Target, glycine cleavage system H protein 5 from Bacteria: MAEVNGCQLPEDRLYYINPDKNAFIWAKEEDGVFTIGLTSVAAAMAGRLVAYTPKKVGKAVKKDKSVATIESGKWVGPVPSPFDGEIVEVNEALKGNPALVNDDPYGQGWIAKVKPANPEEAKSVLVDANKAAELLQPIVQEKGVKCG
Starting binder, an antibody Fv with its heavy and light variable domains: VH: DVQLQESGPSLVKPSQTLSLTCSVTGDSITRDDWSWIRKFPGNRLEYMGYVSYIGNAHYNPSLKSRISITRDTSKNQYYLDLNSVTTEDTATYYCANLGRGYWGQGTLVTVSA VL: DIVLTQSPATLSVTPGNSVSLSCRASQSVKKNLHWYQQKSHESPRLLIKFVSRLMSGIPSRFSGSGSGTDFTLSINSVETEDFGMYFCQQSDKFMSTFGGGTKLEIK

Modelled complex:
């Protein structure tokens, strides 16, 4: 289990970490479709969520464009797609319980499932958990995020 | 209904530590972020810092060497300690949940010899 | 740090007239900008969240607009209970900051 400042990063998935796009997300592939969600670091920075507004299933999305809008008491913003693709599923459970993103970010708190337009390009933007921890190190120092 | 109430001394001597308590009712402090804000004479508001829902404290850099924000989840309280105060720390101190718009009534703390 | 500059510092108005209050950010805060009212000896009262979302119980004569760096609070047909201080606050970046305020007073 990779980690950064006590925040665990599961090694069974890949990550898109791009501070310039405010992207701190995980991506886990099953049968050519990626489930994406917020890292625990991103969830901590956003605050406890109170609203989740996904894009519609079937909608095409470009890299770095929103698959959903999330809102905490203090902040509202998009969850970016790590790659071009199509939204094939959204997490209906978050409509009634957005705080699952905070309480179980790597499990029940998943945001959307996206089928990439180009699977090889999709994998080129994703990094493993150890590299994600490396990229997150300056972020958790700057933002004061500590888990556990 | 969420309510916040500040408590602590109204007068503190220079060089001492200002210590305030915020008592929260109507919600668990582990479910949100909780802030301290102060208002100076002349109506300037300063965000002092907060304790996050996971227990991380975050401080205004201008105060970082003097400030501590902590919580006690069993009492549903969170605290402000401001060390080495001067007369320039005279202000009305508020505890608040900014995102939900809940504020305590505020407590005036005067720093004077 | 993100500086929020409010203008004017003081705005004198006869009840019944409309006003606009400006808040300008030193860098983009996107939609993470909020408006508060504070009357003498009271705690700040959240009027508008996320630029334009009117809080429950706030009269519809209050509205907000803007994005990025330029934001406006508008009050249609000012009423006597509206006089007081108005602050903007940003929550896009740690450390949240407040504007210096606009005093709305009777002409």

Residues of the binder carry the prefix H: (heavy chain) or L: (light chain); residues without a prefix belong to the target. Numbering runs sequentially along each chain. The structures and the effects on binding described here are all computed, taken from a structure prediction model's scoring of the interface, and none is measured.

The modelled site has two halves. The heavy chain covers a helix end at A43 and A44, the loop residues G47 and R48, N102, and the stretch from K143 to K146. Here H:Y53 packs on A44, G47 and N102 and hydrogen-bonds to N102 and to the backbone of A43, while H:D33 forms a salt bridge with K74. The light chain covers the strand residues E71, W75 and V76 and the turn at G73 and K74, with L:F50 packing across it and L:R53 forming a salt bridge with E71. Each step below changes the best design so far, called the template, which at first is the starting binder.

The first step combines two mutations, G to V at position H:99 and R to Q at position L:53. H:G99, in CDR-H3, makes only light contact with G73 and K74; L:R53, in CDR-L2, holds the salt bridge with E71. Following these mutations, the target is predicted to be bound far worse than by the template, which is kept. Neither new residue is placed reliably. Q has no charge with which to pair with E71, which probably contributes, though the two changes cannot be separated.

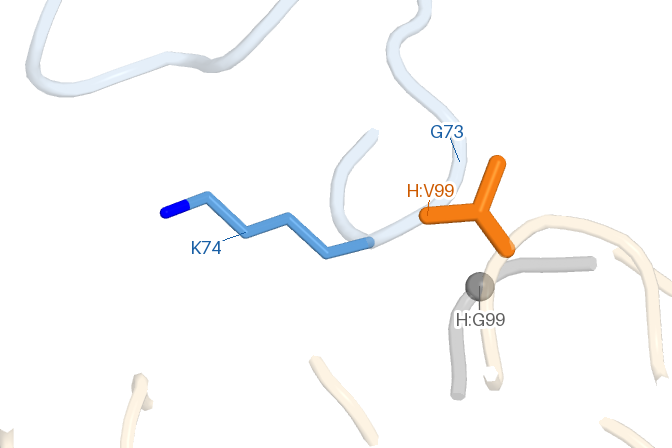
G to V at position H:99 beside target residues G73 and K74, with the old side chain gray, the new one orange and the target's residues blue. Each close-up shows one of several predicted models, with close polar atoms joined by dashes; only those that persist from model to model count as bonds in the text.

The second step mutates D to S at position H:33, which removes the acid paired with K74, and Y to N at position H:53, the tyrosine lying over A44, G47 and N102. The variant's affinity for the target is estimated to be far lower than that of the template, which stays in place. The model gives no trustworthy placement for either residue. The likely reason is the joint loss of a charge and an aromatic ring.

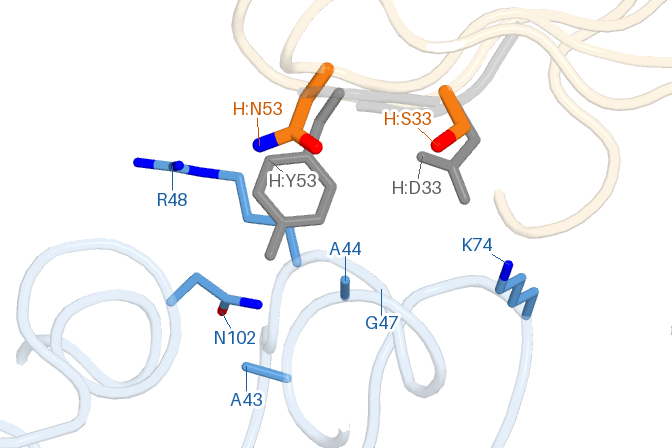
Y to N at position H:53 and D to S at position H:33, laid onto the earlier design's pose, near A43, A44, G47, R48, K74 and N102.

The third step returns to H:Y53, now mutated to I, together with G to T at position H:99 and D to I at position L:92, a CDR-L3 residue that lightly touches W75. So, the triple variant versus the template: the variant is predicted to bind far weaker, and the template is unchanged. None of the three contacts is recovered with confidence. Isoleucine is hydrophobic but cannot hydrogen-bond through its side chain as tyrosine does, which may be part of the cause.

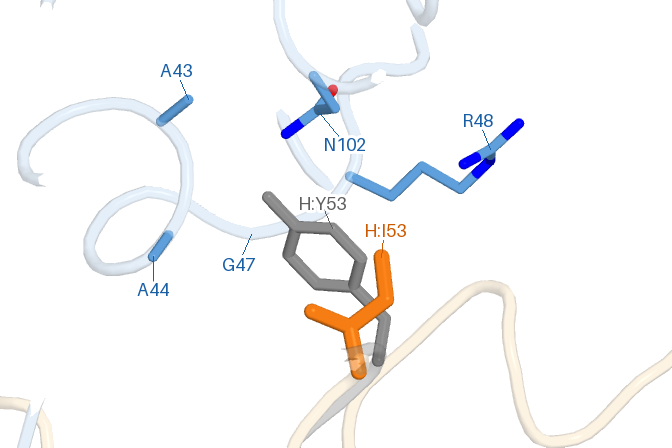
Y to I at position H:53, laid onto the earlier design's pose, near A43, A44, G47, R48 and N102.

The fourth step pairs I to D at position H:54, a CDR-H2 residue in slight contact with A44 and K146, with N to E at position L:32, which packs on W75 and hydrogen-bonds to the backbone of V76. Following these mutations, the target is expected to be bound far worse than by the template, which is retained. Neither side chain settles into a dependable position. Both mutations put an acid where a neutral side chain was, and the loss of that neutrality is a plausible reason.

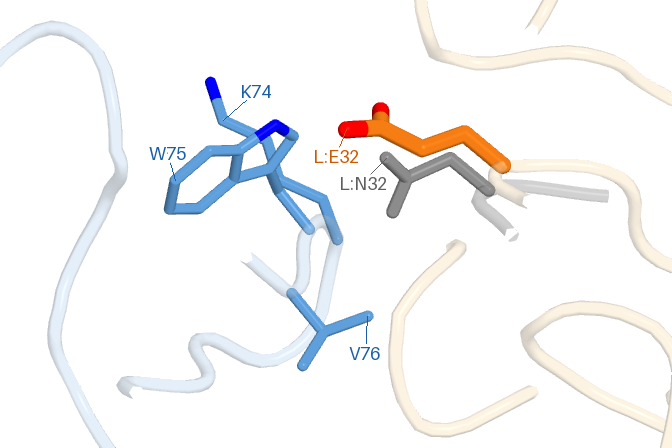
N to E at position L:32, laid onto the earlier design's pose, near K74, W75 and V76.

The fifth step makes three heavy-chain mutations: D to P at position H:33, Y to R at position H:53, and H to N at position H:58, whose histidine packs on G144 and hydrogen-bonds to the backbone of K143. The variant's affinity is estimated to be far lower than that of the template, which remains the same. No new contact can be read with confidence. An arginine at H:53 brings positive charge towards R48, and proline cannot pair with K74; either could contribute.

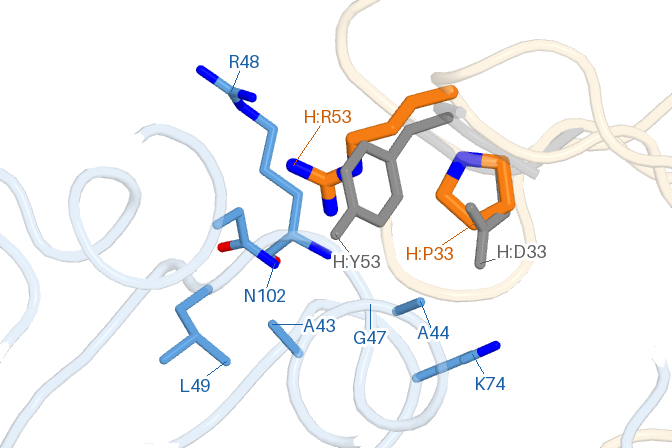
Y to R at position H:53 and D to P at position H:33, laid onto the earlier design's pose, near A43, A44, G47, R48, L49, K74 and N102.

The sixth step combines Y to K at position H:53 with G to Y at position H:99, so the aromatic ring leaves CDR-H2 and another enters CDR-H3. So, this variant versus the template: it is predicted to bind far weaker, and the template stands. Both new residues lack a reliable pose. Lysine, like arginine, adds positive charge near R48, a probable but not isolated handicap.

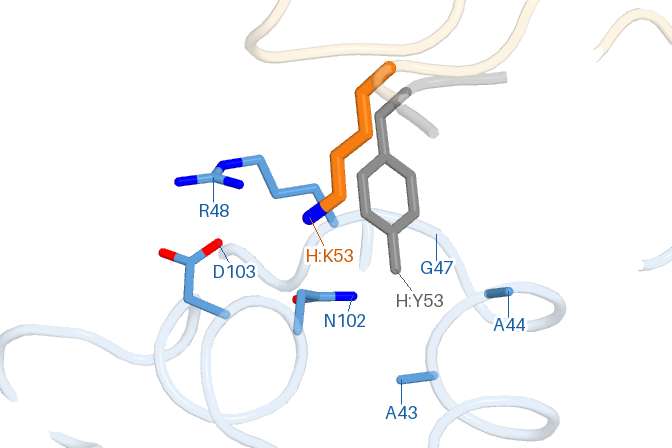
Y to K at position H:53, laid onto the earlier design's pose, near A43, A44, G47, R48, N102 and D103.

The seventh step changes N to T at position H:56, which hydrogen-bonds to the backbone of K146; N to F at position L:32, on W75 and V76; and F to V at position L:50, which packs on E71, K74, W75 and V76. Following these mutations, the target is predicted to be bound far worse than by the template, which is kept. The new residues have no well-defined placement. Phenylalanine lacks the polar side chain of L:N32, and valine is smaller than L:F50, so lost contact is a reasonable inference.

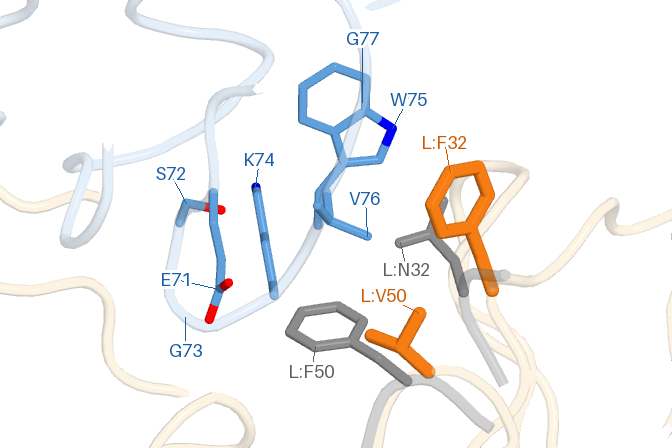
N to F at position L:32 and F to V at position L:50, laid onto the earlier design's pose, near E71, S72, G73, K74, W75, V76 and G77.

The eighth step mutates R to W at position H:31, where the arginine lies close to the like-charged R48; D to N at position H:33; and G to Y at position H:99. The variant's affinity is estimated to be far lower than that of the template, which is not replaced. Again no new contact is dependable. Asparagine is close to aspartate in size but uncharged, so the missing salt bridge to K74 is a likely factor.

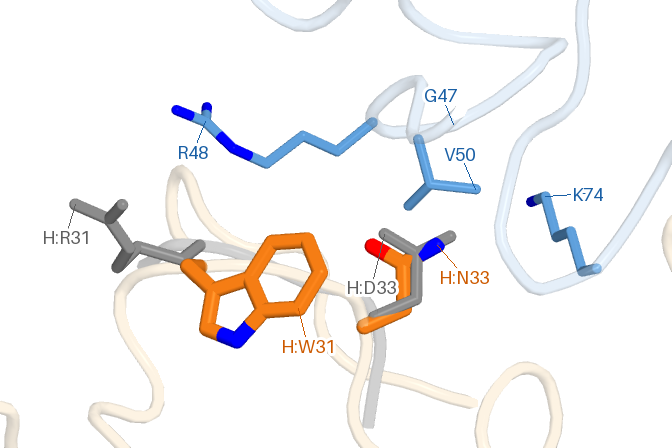
R to W at position H:31 and D to N at position H:33, laid onto the earlier design's pose, near G47, R48, V50 and K74.

The ninth step joins H to N at position H:58 with K to W at position L:93, a CDR-L3 lysine with no steady contact on the target. So, the double variant versus the template: the variant is predicted to bind tighter, and it becomes the new template. L:W93 packs on F24, A42, M45 and W75, while H:N58 keeps the hydrogen bond to the backbone of K143. The large aromatic surface on a hydrophobic patch probably helps, though the mutations are not tested apart.

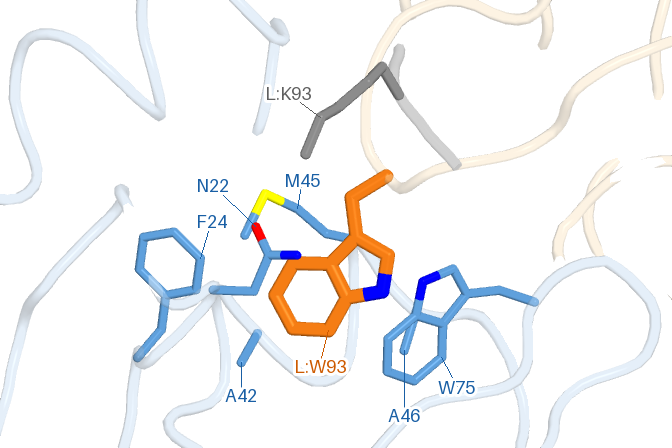
K to W at position L:93, with the old binder laid onto the new pose, near N22, F24, A42, M45, A46 and W75.

The tenth step mutates Y to Q at position H:53; A to S at position H:57, which lightly touches G144; and S to R at position L:91, which hydrogen-bonds to the backbone of K74. Following these mutations, the target is modelled as bound far worse than by the template, which is carried on. H:Q53 now packs only on R48, L:R91 bonds to the backbone of G73 instead, and L:K49 loses its own bond there. Glutamine is polar but has no ring, which fits the reduced packing.

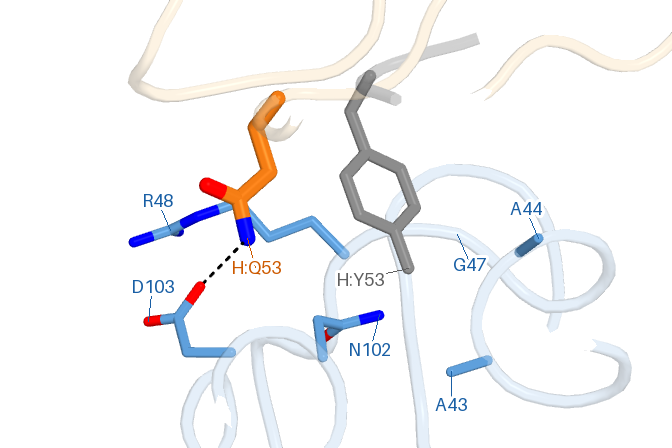
Y to Q at position H:53, near A43, A44, G47, R48, N102 and D103.

The eleventh step combines G to Y at position H:99 with S to D at position L:91. The variant's affinity is estimated to be far lower than that of the template, which stays. H:Y99 does pack on G73 and K74, and L:D91 packs on K74, but H:Y53 loses its contact with A44 and its bond to the backbone of A43. The bulk at H:99 may disturb the neighbouring loops; an acid near K74 would not by itself suggest a loss.

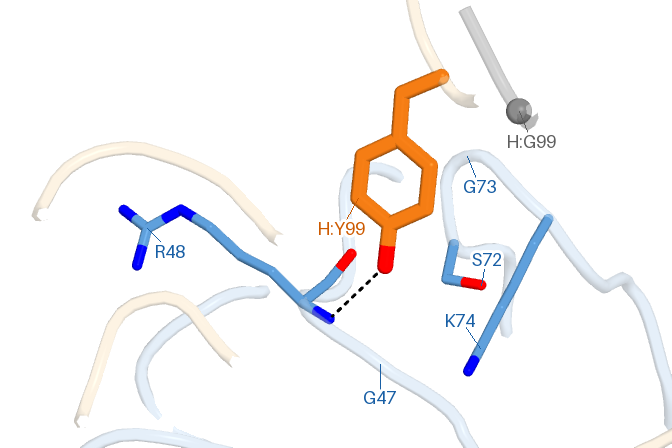
G to Y at position H:99, near G47, R48, S72, G73 and K74.

The twelfth step mutates R to K at position H:31, near R48; A to I at position H:57, near G144; and K to E at position L:30, which lightly touches N22. So, the triple variant versus the template: the variant is predicted to bind tighter, and it is the template from here on. The three new residues themselves make only light contacts, with R48, K143 and P78. Elsewhere H:Y53 gains R48 but loses A44, and L:W93 gains a hydrogen bond from its backbone to K74. These mixed changes do not explain the gain clearly.

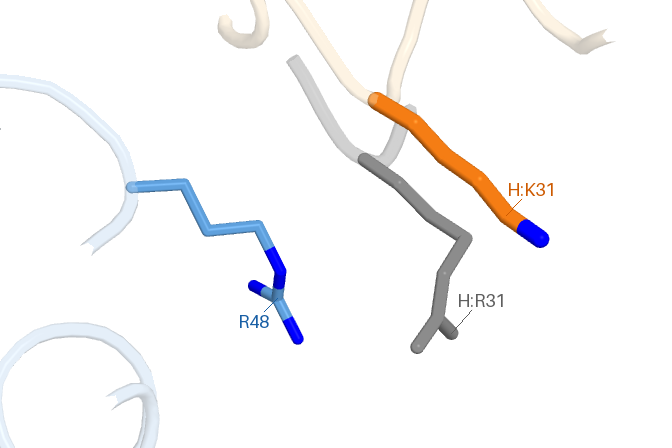
R to K at position H:31, near R48.

The thirteenth step pairs G to Q at position H:99 with F to I at position L:94, a CDR-L3 phenylalanine that packs on M45, I139 and K143. Following these mutations, the target is predicted to be bound far worse than by the template, which is unchanged. The binder shifts on the target; L:I94 keeps only K143, and H:Y53 loses G47. Isoleucine has no aromatic ring and probably fills this pocket less well.

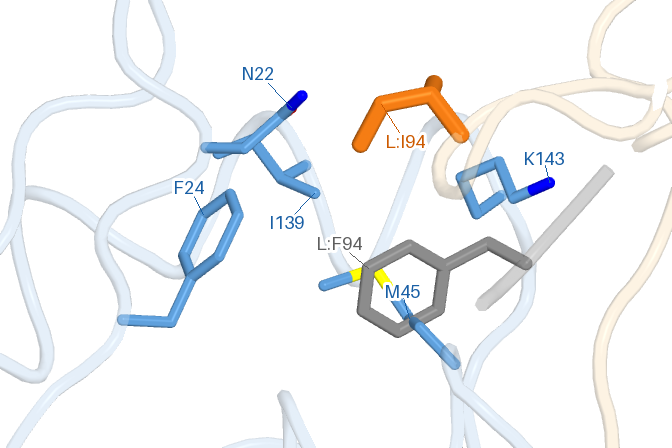
F to I at position L:94, with the old binder laid onto the new pose, near N22, F24, M45, I139 and K143.

The fourteenth step mutates Y to D at position H:50, which hydrogen-bonds to K74, and Y to W at position H:53, which packs on G47 and R48 and bonds to N102 and the backbone of A43. The variant's affinity is estimated to be higher than that of the template, whose place it takes. H:D50 has no steady contact, while H:W53 gives up both hydrogen bonds but packs on G47, R48 and N102. Tryptophan's larger aromatic surface is the likelier source of the gain, though not an isolated one.

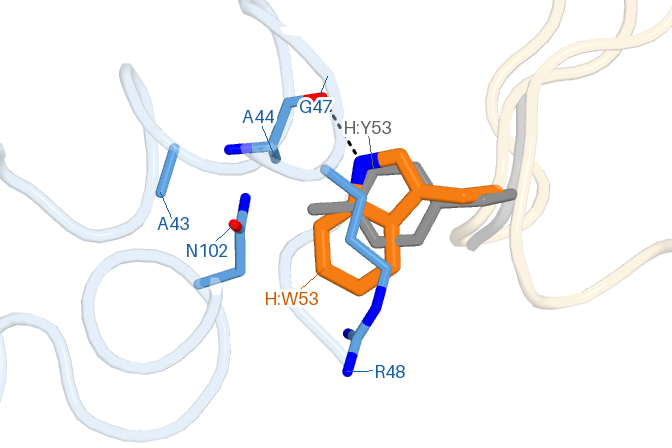
Y to W at position H:53, near A43, A44, G47, R48 and N102.

The fifteenth step combines G to I at position H:99 with F to Y at position L:94. So, this variant versus the template: it is predicted to bind weaker, by a plain rather than a large margin, and the template is kept. H:I99 packs on G73 and K74, and H:K64 gains a salt bridge with E142, yet L:Y94 keeps only K143, and H:W53 loses N102. Tyrosine's added polarity may suit the hydrophobic M45 and I139 poorly.

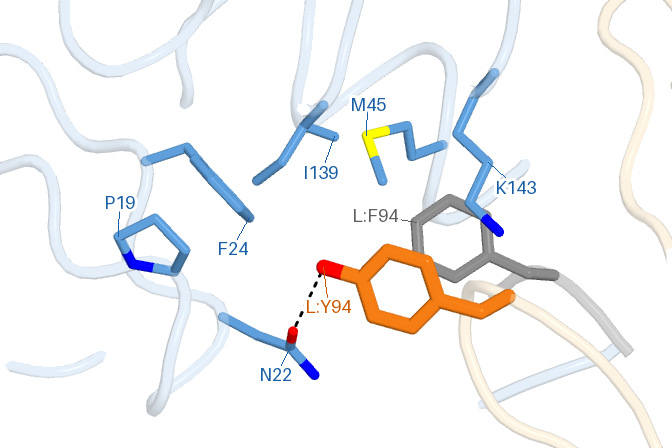
F to Y at position L:94, near P19, N22, F24, M45, I139 and K143.

The best design overall is therefore the variant from the fourteenth step, predicted to bind far better than the starting binder: VH: DVQLQESGPSLVKPSQTLSLTCSVTGDSITKDDWSWIRKFPGNRLEYMGDVSWIGNINYNPSLKSRISITRDTSKNQYYLDLNSVTTEDTATYYCANLGRGYWGQGTLVTVSA VL: DIVLTQSPATLSVTPGNSVSLSCRASQSVEKNLHWYQQKSHESPRLLIKFVSRLMSGIPSRFSGSGSGTDFTLSINSVETEDFGMYFCQQSDWFMSTFGGGTKLEIK

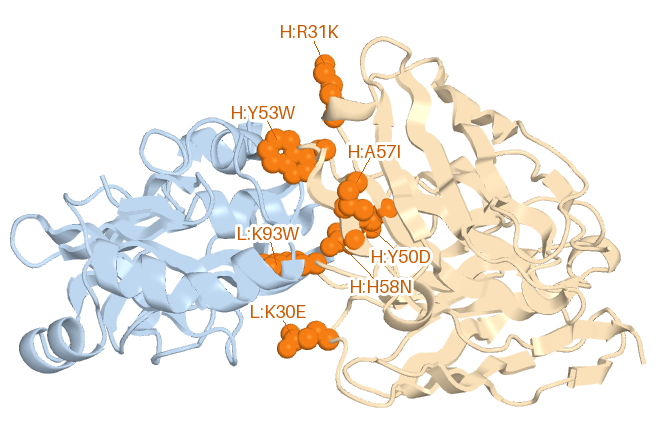
The whole final complex, with the target pale blue, the binder pale orange and the side chains that differ from the start shown as orange spheres.

For this target, the predictions favor a large aromatic residue at H:53, over G47, R48 and N102. Tryptophan appears in an improved design, whereas N, I, R, K and Q all appear in much weaker ones. They also favor an aromatic residue at L:93, against F24, M45 and W75, and phenylalanine at L:94, since both I and Y lose M45 and I139. L:F50 adds hydrophobic cover over W75 and V76.

Charge matters at two points: an acid at H:33 to pair with K74, and a base at L:53 to pair with E71. Small polar residues appear to suit L:32, beside W75 and V76, and H:56, beside V145 and K146. At L:91, serine is favored over R or D. Position H:58 accepts asparagine in the improved designs, even though the same mutation also appears in a weaker combination.

What the predictions advise against is any side chain in place of glycine at H:99: V, T, Y, Q and I all accompany weaker binding, even when they gain contacts with G73 or K74. They also disfavor losing the charges at H:33 and L:53. Most of these mutations are tested only in combination, so each preference remains an inference rather than an isolated effect.